Biochemist: The target is a DUF3768 domain-containing protein from Agrobacterium tumefaciens complex.

Target sequence: MGCAFKQNISGNAAGRAAAIREKNDAFRKSLSSGRVVLTPGVTNLNADHQRAVISGMKDFDDFSTDNDPYGEHDFGAVTVEDAVFFWKIDYYDLDLQFGSSDPADDDVTCRVLTIMRADEY

Starting minibinder: MKKTKKRKKLFQKFRKEFRELQKSYSNKEAFEIFLKKIDSLSKEEKKAYILFMYIYFIALQFIFNI

Predicted structure:
């Protein structure tokens, strides 16, 4: 009857990365399990353009060992109308004073998704 | 296109370096330490660094306001 902690908690690095990746994918696609920050390079776009950037991010699946070596799915780039946008997910503690002590644990993690223009500066 | 690819790699590199500082320092302390890197950066590195620092500053404003 010892089902008190989450099943499938693995002590190896691949299992931890997979757990983080699942949470990041869910957040990127739903935008409902964390905080979303749009930079001026995105908010200054018209509404149709902003929707295209967000949709491109939600549909992004071009992860490889070259651009996502730890398998967390926490960073990517999309091109919309010849402009490149980056998106990233960062992990903070609930008080926002430190980085998260365990990004695989929602009880101690505040996720922040940021979307920005690659040449914004 | 190739400049954007290089900027992407450098941006992610700075993200990883910042995450390492977060293991030992608060978010504010890590940011202040990271500000000191600029003197050692090449012209191309400075572009990605400035983007990273600017975006982090924006995130701080939104995070603290919530």
């Amino acid at each position: 009857m010892g089902c008190a902690f989450k099943q499938n908690i693995s002590g190896n690095a691949a299992g931890r990365a997979a757990a983080i990746r699942e949470k990041n994918d869910a957040f990127r696609k739903s935008l409902s399990s964390g905080r979303v920050v749009l930079t001026p390079g995105v908010t200054n776009l018209n509404a149709d353009h902003q929707r295209a950037v967000i949709s491109g991010m939600k549909d992004f699946d071009d992860f490889s060992t070259d651009n996502d070596p730890y398998g967390e799915h926490d960073f990517g780039a999309v091109t919309v109308e010849d402009a490149v946008f980056f998106w990233k997910i960062d992990y903070y503690d609930l008080d926002l004073q430190f980085g998260s002590s365990d990004p695989a644990d929602d009880d101690v993690t505040c996720r922040v998704l940021t979307i920005m223009r690659a040449d914004e500066y | 296109m190739k400049k954007t690819k290089k900027r992407k790699k450098l941006f992610q590199k700075f993200r990883k370096e910042f995450r390492e500082l977060q293991k030992s320092y608060s978010n504010k302390e890590a940011f202040e330490i990271f500000l000191k890197k600029i003197d050692s950066l090449s012209k191309e590195e400075k572009k990605a660094y400035i983007l990273f620092m600017y975006i982090y500053f924006i995130a701080l404003q939104f995070i603290f306001n919530i």

Structural biologist: All structures and binding effects here are computed rather than measured, and may be mistaken.

Biochemist: In the binder, take arginine 19 to glutamate and tyrosine 54 to leucine. Arg19 forms salt bridges with the target's Glu72 and Asp74, and Tyr54 rests on its Glu120. Is this variant better, worse or the same?

Structural biologist: Far worse, by prediction. Glu19 faces the like charge of Glu72, Leu54 meets the target's Met116 and Tyr121, and the binder shifts. Replacing attraction with repulsion is the likelier cause.

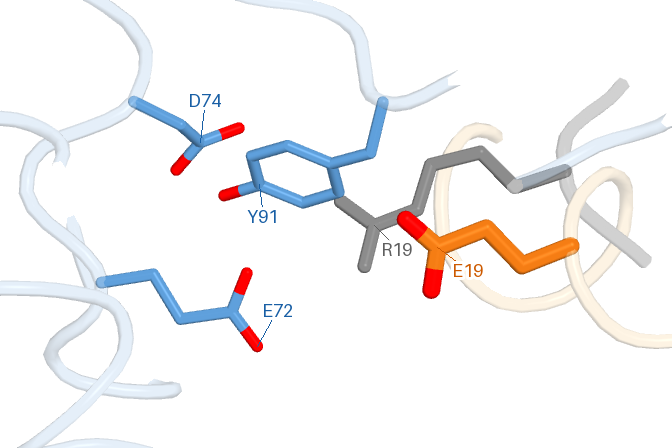
Arginine 19 to glutamate by Glu72 and Asp74, with the old side chain gray, the new one orange and target residues blue. Here and below, any dashes link polar atoms that lie close in one sampled model; only those that persist from model to model count as bonds in the text.

Biochemist: Do phenylalanine 11 to tryptophan and arginine 15 to lysine hurt? Phe11 sits against the target's Phe75, Phe86, Lys88 and Met116. Arg15 pairs with its Asp74 and Asp90 and hydrogen-bonds to its Ile89 backbone.

Structural biologist: Yes, badly, in the prediction, and no reliable placement emerges. Tryptophan may be too bulky, and lysine cannot match arginine's spread of hydrogen bonds.

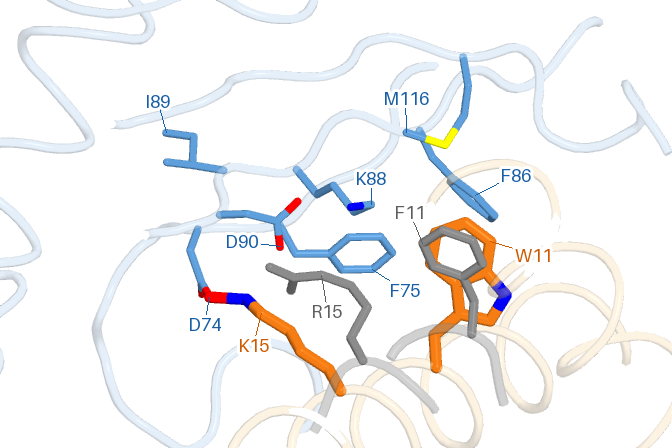
Phenylalanine 11 to tryptophan and arginine 15 to lysine, with target Asp74, Phe75, Phe86 and Asp90.

Biochemist: Could serine 26 to valine and asparagine 27 to isoleucine tighten the hold? Ser26 touches the target's Phe98, and Asn27 hydrogen-bonds along its backbone from Leu96 to Gly99.

Structural biologist: No, a far looser hold is predicted, with the binder's position uncertain. Isoleucine has no amide to bond with that loop, though valine may contribute too.

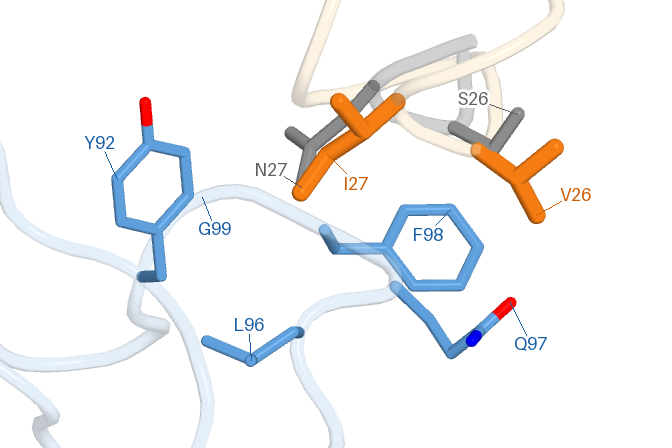
Serine 26 to valine and asparagine 27 to isoleucine, beside target Leu96 through Gly99.

Biochemist: Is binding enhanced by phenylalanine 11 to leucine, at the target's Phe75 and Phe86, with tyrosine 54 to histidine, at its Glu120?

Structural biologist: No, predicted binding is diminished. His54 hydrogen-bonds to the target's Tyr121, but Leu11 no longer reaches Lys88 or Met116, so it probably underfills the site.

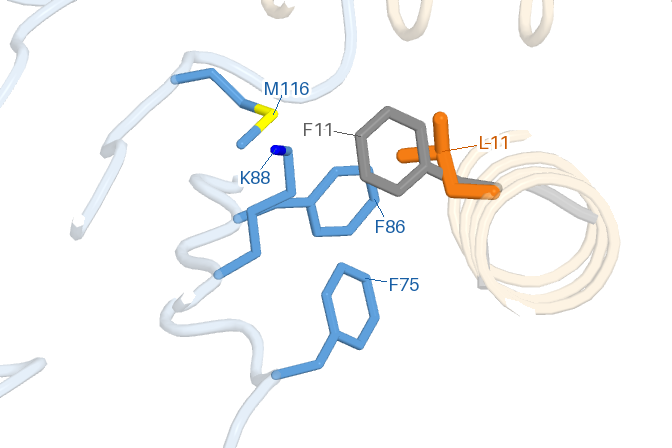
Phenylalanine 11 to leucine, with target Phe75, Phe86, Lys88 and Met116.

Biochemist: Is it neutral to combine arginine 15 to glutamate with isoleucine 66 to valine? Arg15 holds the two target aspartates, and the terminal Ile66 leans on the target's Arg35.

Structural biologist: No, it is predicted to be very detrimental, and yields no trustworthy complex. I suspect mainly the negative charge placed between two acids.

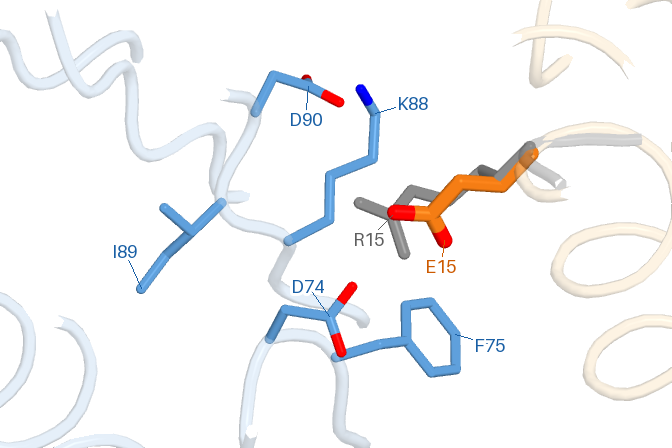
Arginine 15 to glutamate, near target Asp74, Lys88 and Asp90.

Biochemist: How do asparagine 27 to leucine and isoleucine 63 to tyrosine compare? Asn27 binds the target's loop, while Ile63 contacts its Tyr92, Leu96 and Val112.

Structural biologist: Worse, as modelled. Leu27 keeps the backbone-to-backbone bond with Gln97 but lacks the side-chain bonds. Tyr63 trades its partners for the target's Val37, and the binder's Arg15 loses Asp90. Either edit could be responsible.

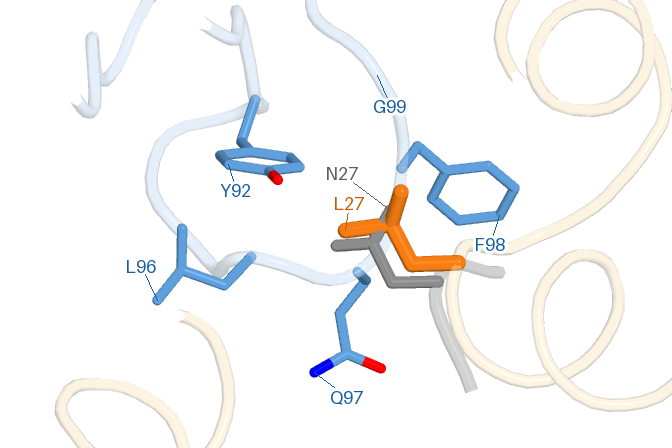
Asparagine 27 to leucine, with target Tyr92 and Leu96 through Gly99.

Biochemist: Are phenylalanine 11 to tyrosine and phenylalanine 64 to glutamine likely to hurt? Phe11 lies against the target's aromatic pair, and Phe64 only grazes its Leu96.

Structural biologist: Yes, severe harm is predicted, leaving no dependable binding arrangement. A hydroxyl may fit poorly at 11, or position 64 may need to stay hydrophobic.

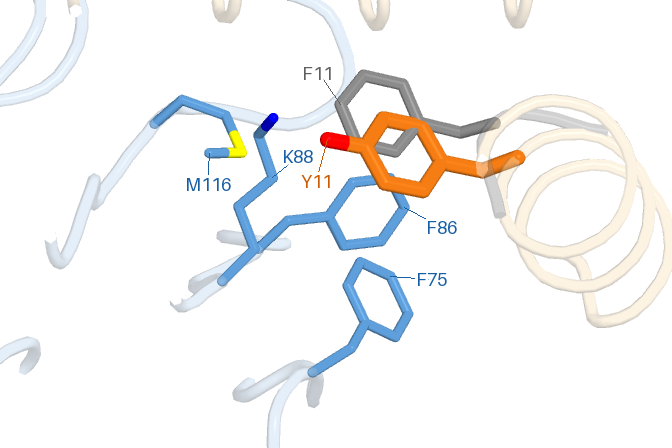
Phenylalanine 11 to tyrosine, with target Phe75, Phe86, Lys88 and Met116.

Biochemist: Could lysine 16 to arginine and isoleucine 66 to glutamine give a tighter hold? The old residues touch the target's Tyr70 and Arg35, respectively.

Structural biologist: Yes, the predicted hold is tighter, and both edits carry forward. Arg16 keeps Tyr70 and adds a salt bridge to Asp74, while Gln66 hydrogen-bonds to Arg35. Either polar contact could help.

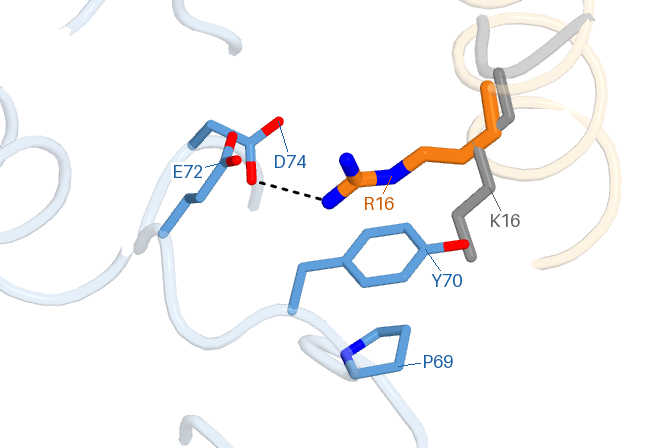
Lysine 16 to arginine, near target Tyr70, Glu72 and Asp74.

Biochemist: Do lysine 8 to isoleucine and isoleucine 63 to leucine enhance binding? Lys8 lies on the target's Phe75 and Phe86, and Ile63 on its Leu96 and Val112.

Structural biologist: No, computed binding is essentially unaltered, so neither is kept. Both retain those partners, and Leu63 adds the target's Arg35 and Val37. Aliphatic packing seems sufficient at both positions.

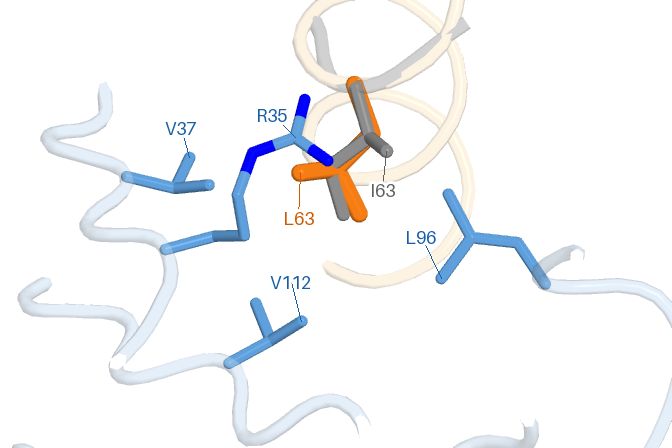
Isoleucine 63 to leucine, with target Arg35, Val37, Leu96 and Val112.

Biochemist: Are arginine 16 to serine and phenylalanine 52 to glutamine neutral? Arg16 engages the target's Tyr70 and Asp74, while Phe52 has no consistent partner.

Structural biologist: No, they are strongly detrimental in the model. Ser16 loses the salt bridge and hardly reaches Tyr70, and Gln52 just brushes the target's Lys88. Serine is probably too short, though Phe52 might support the binder's fold.

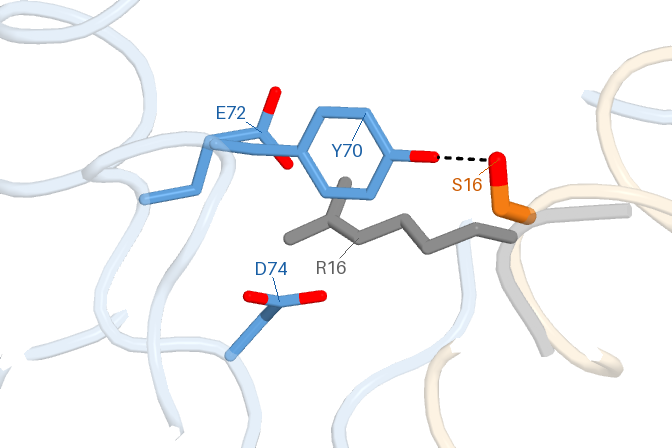
Arginine 16 to serine, near target Tyr70, Glu72 and Asp74.

Biochemist: How do arginine 16 to histidine and isoleucine 58 to tyrosine compare with the best design so far? Arg16 has those same partners, and Ile58 now scarcely meets the target's Pro40.

Structural biologist: Better, by prediction, and both are kept. His16 lies against the target's Pro69 and Tyr70, and Tyr58 covers its Val37, Thr39 and Pro40. The added ring packing apparently outweighs the lost salt bridge.

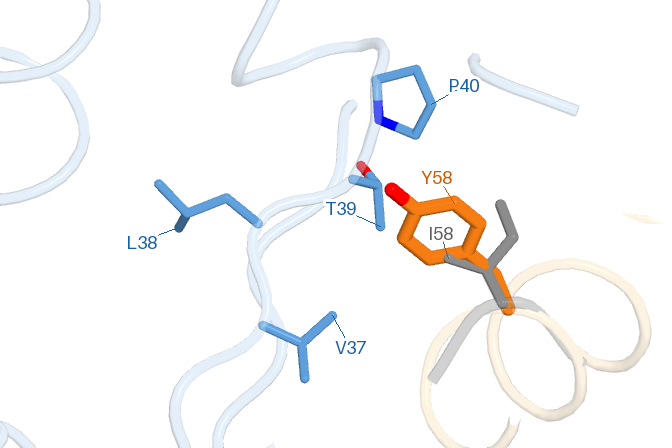
Isoleucine 58 to tyrosine, with target Val37, Thr39 and Pro40.

Biochemist: Do arginine 7 to lysine and lysine 8 to isoleucine hurt? Arg7 touches the target's Phe86 and bonds to its Ala118 backbone, while Lys8 rests on both phenylalanines.

Structural biologist: No, the predicted interaction stays about the same, and the variant is set aside. Lys7 keeps the bond but loses Phe86, and Ile8 adds the target's Ala77. These small changes may cancel.

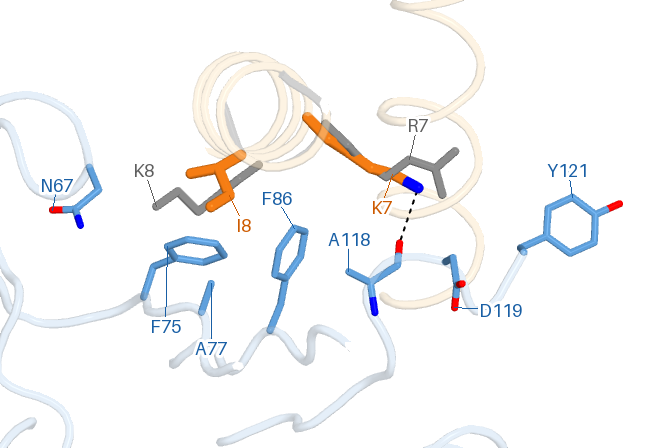
Arginine 7 to lysine and lysine 8 to isoleucine, with target Phe75, Ala77, Phe86 and Ala118.

Biochemist: Could glutamine 12 to leucine and arginine 15 to aspartate tighten the hold? Gln12 touches the target's Phe75, and Arg15 bridges its Asp74 and Asp90.

Structural biologist: No, the modelled hold is looser. Leu12 adds the target's Asn67. Asp15 pairs with its Lys88, but repulsion from both aspartates probably costs more.

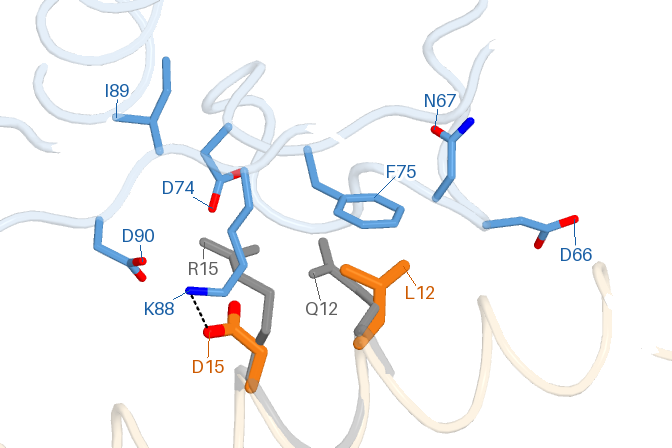
Glutamine 12 to leucine and arginine 15 to aspartate, with target Asn67, Asp74, Lys88 and Asp90.

Biochemist: Is binding enhanced by phenylalanine 52 to tyrosine and phenylalanine 64 to glycine? Phe52 still lacks a regular partner, but Phe64 now rests on the target's Leu96.

Structural biologist: No, it is greatly diminished in the prediction. Tyr52 only skims the target's Lys88, and Gly64 loses Leu96. Glycine may also loosen the helix.

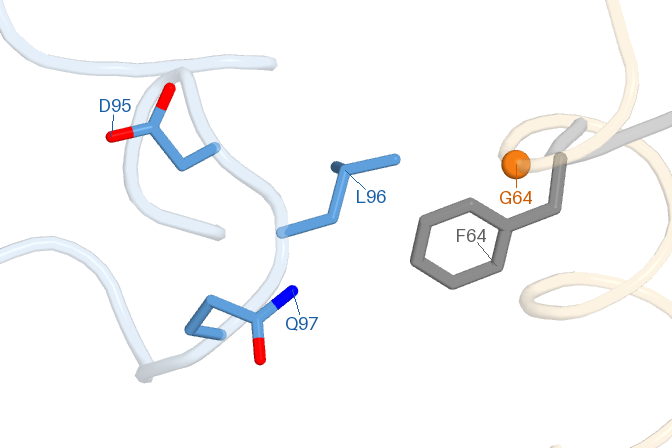
Phenylalanine 64 to glycine, beside target Asp95, Leu96 and Gln97.

Biochemist: Are arginine 15 to tyrosine and glutamine 66 to leucine neutral? Arg15 has its two salt bridges, and Gln66 is now marginally in contact with the target's Arg35.

Structural biologist: No, they are predicted to be detrimental. Leu66 settles against Arg35, and Tyr15 hydrogen-bonds to the target's Asp74 and Ile89. Those neutral bonds probably cannot replace the salt bridges.

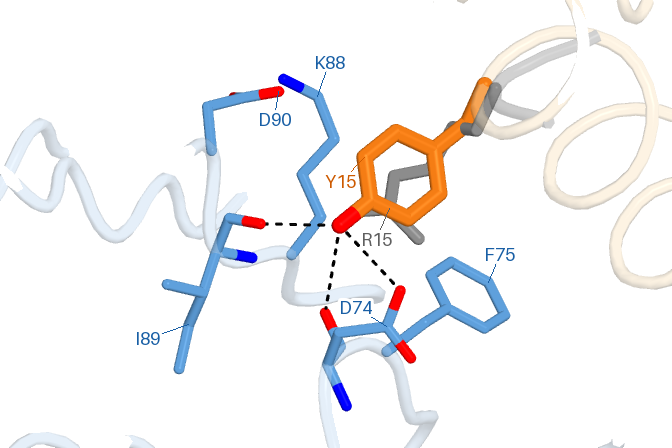
Arginine 15 to tyrosine, with target Asp74, Phe75, Ile89 and Asp90.

Biochemist: Is arginine 7 to lysine with tyrosine 54 to valine better, worse or the same? Arg7 contacts the target's Phe86 and Ala118, and Tyr54 its Glu120.

Structural biologist: Better, as computed, and both are kept. Lys7 bonds to the backbones of the target's Ala118 and Tyr121, while Val54 and the binder's Ile55 lie against Tyr121. The smaller residue may let the target's tail nestle closer, but neither edit is tested alone.

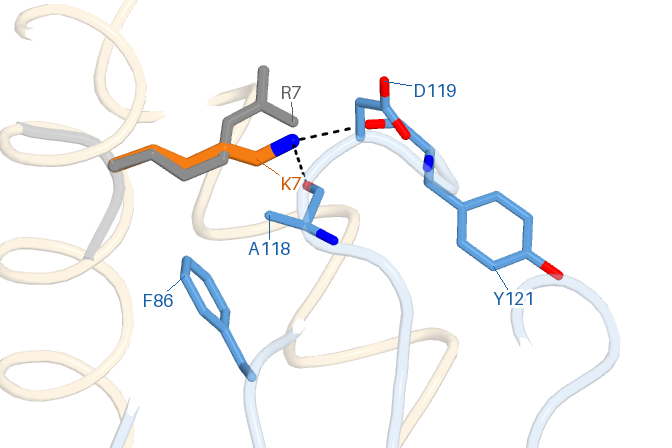
Arginine 7 to lysine, with target Phe86, Ala118 and Tyr121.

Biochemist: Which design is best overall?

Structural biologist: That last variant, with Lys7, His16, Val54, Tyr58 and Gln66. Its interface is confidently modelled, and it is predicted to bind far better than the start.

Final sequence: MKKTKKKKKLFQKFRHEFRELQKSYSNKEAFEIFLKKIDSLSKEEKKAYILFMVIYFYALQFIFNQ

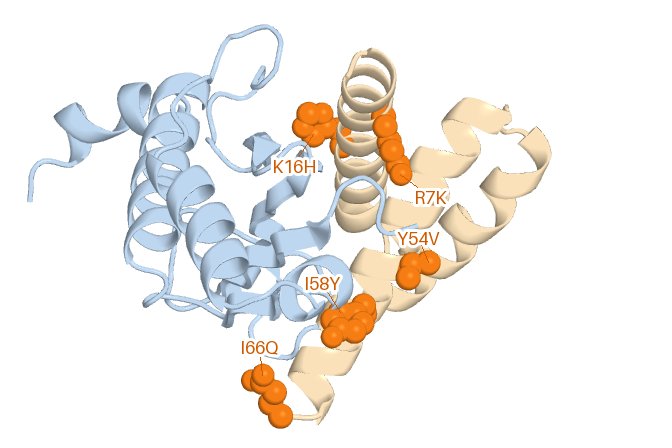
The final complex, with the target pale blue, the binder pale orange and the changed side chains as orange spheres.

Biochemist: What does this target want from a binder?

Structural biologist: With the caution that every edit came paired, the predictions favor arginines at binder positions 15 and 19, facing the target's acidic Glu72, Asp74 and Asp90. They favor Phe11 against the target's Phe75 and Phe86, and Asn27 bonding to its loop backbone.

Around those anchors, they favor enough length at 16 to reach the target's Tyr70, a hydrogen-bond donor at 7, valine at 54, tyrosine at 58, an aliphatic residue at 63, and phenylalanines at 52 and 64. They argue against acids at 15 or 19, resizing Phe11, hydrophobic replacements for Asn27, and very small residues at 16 or 64.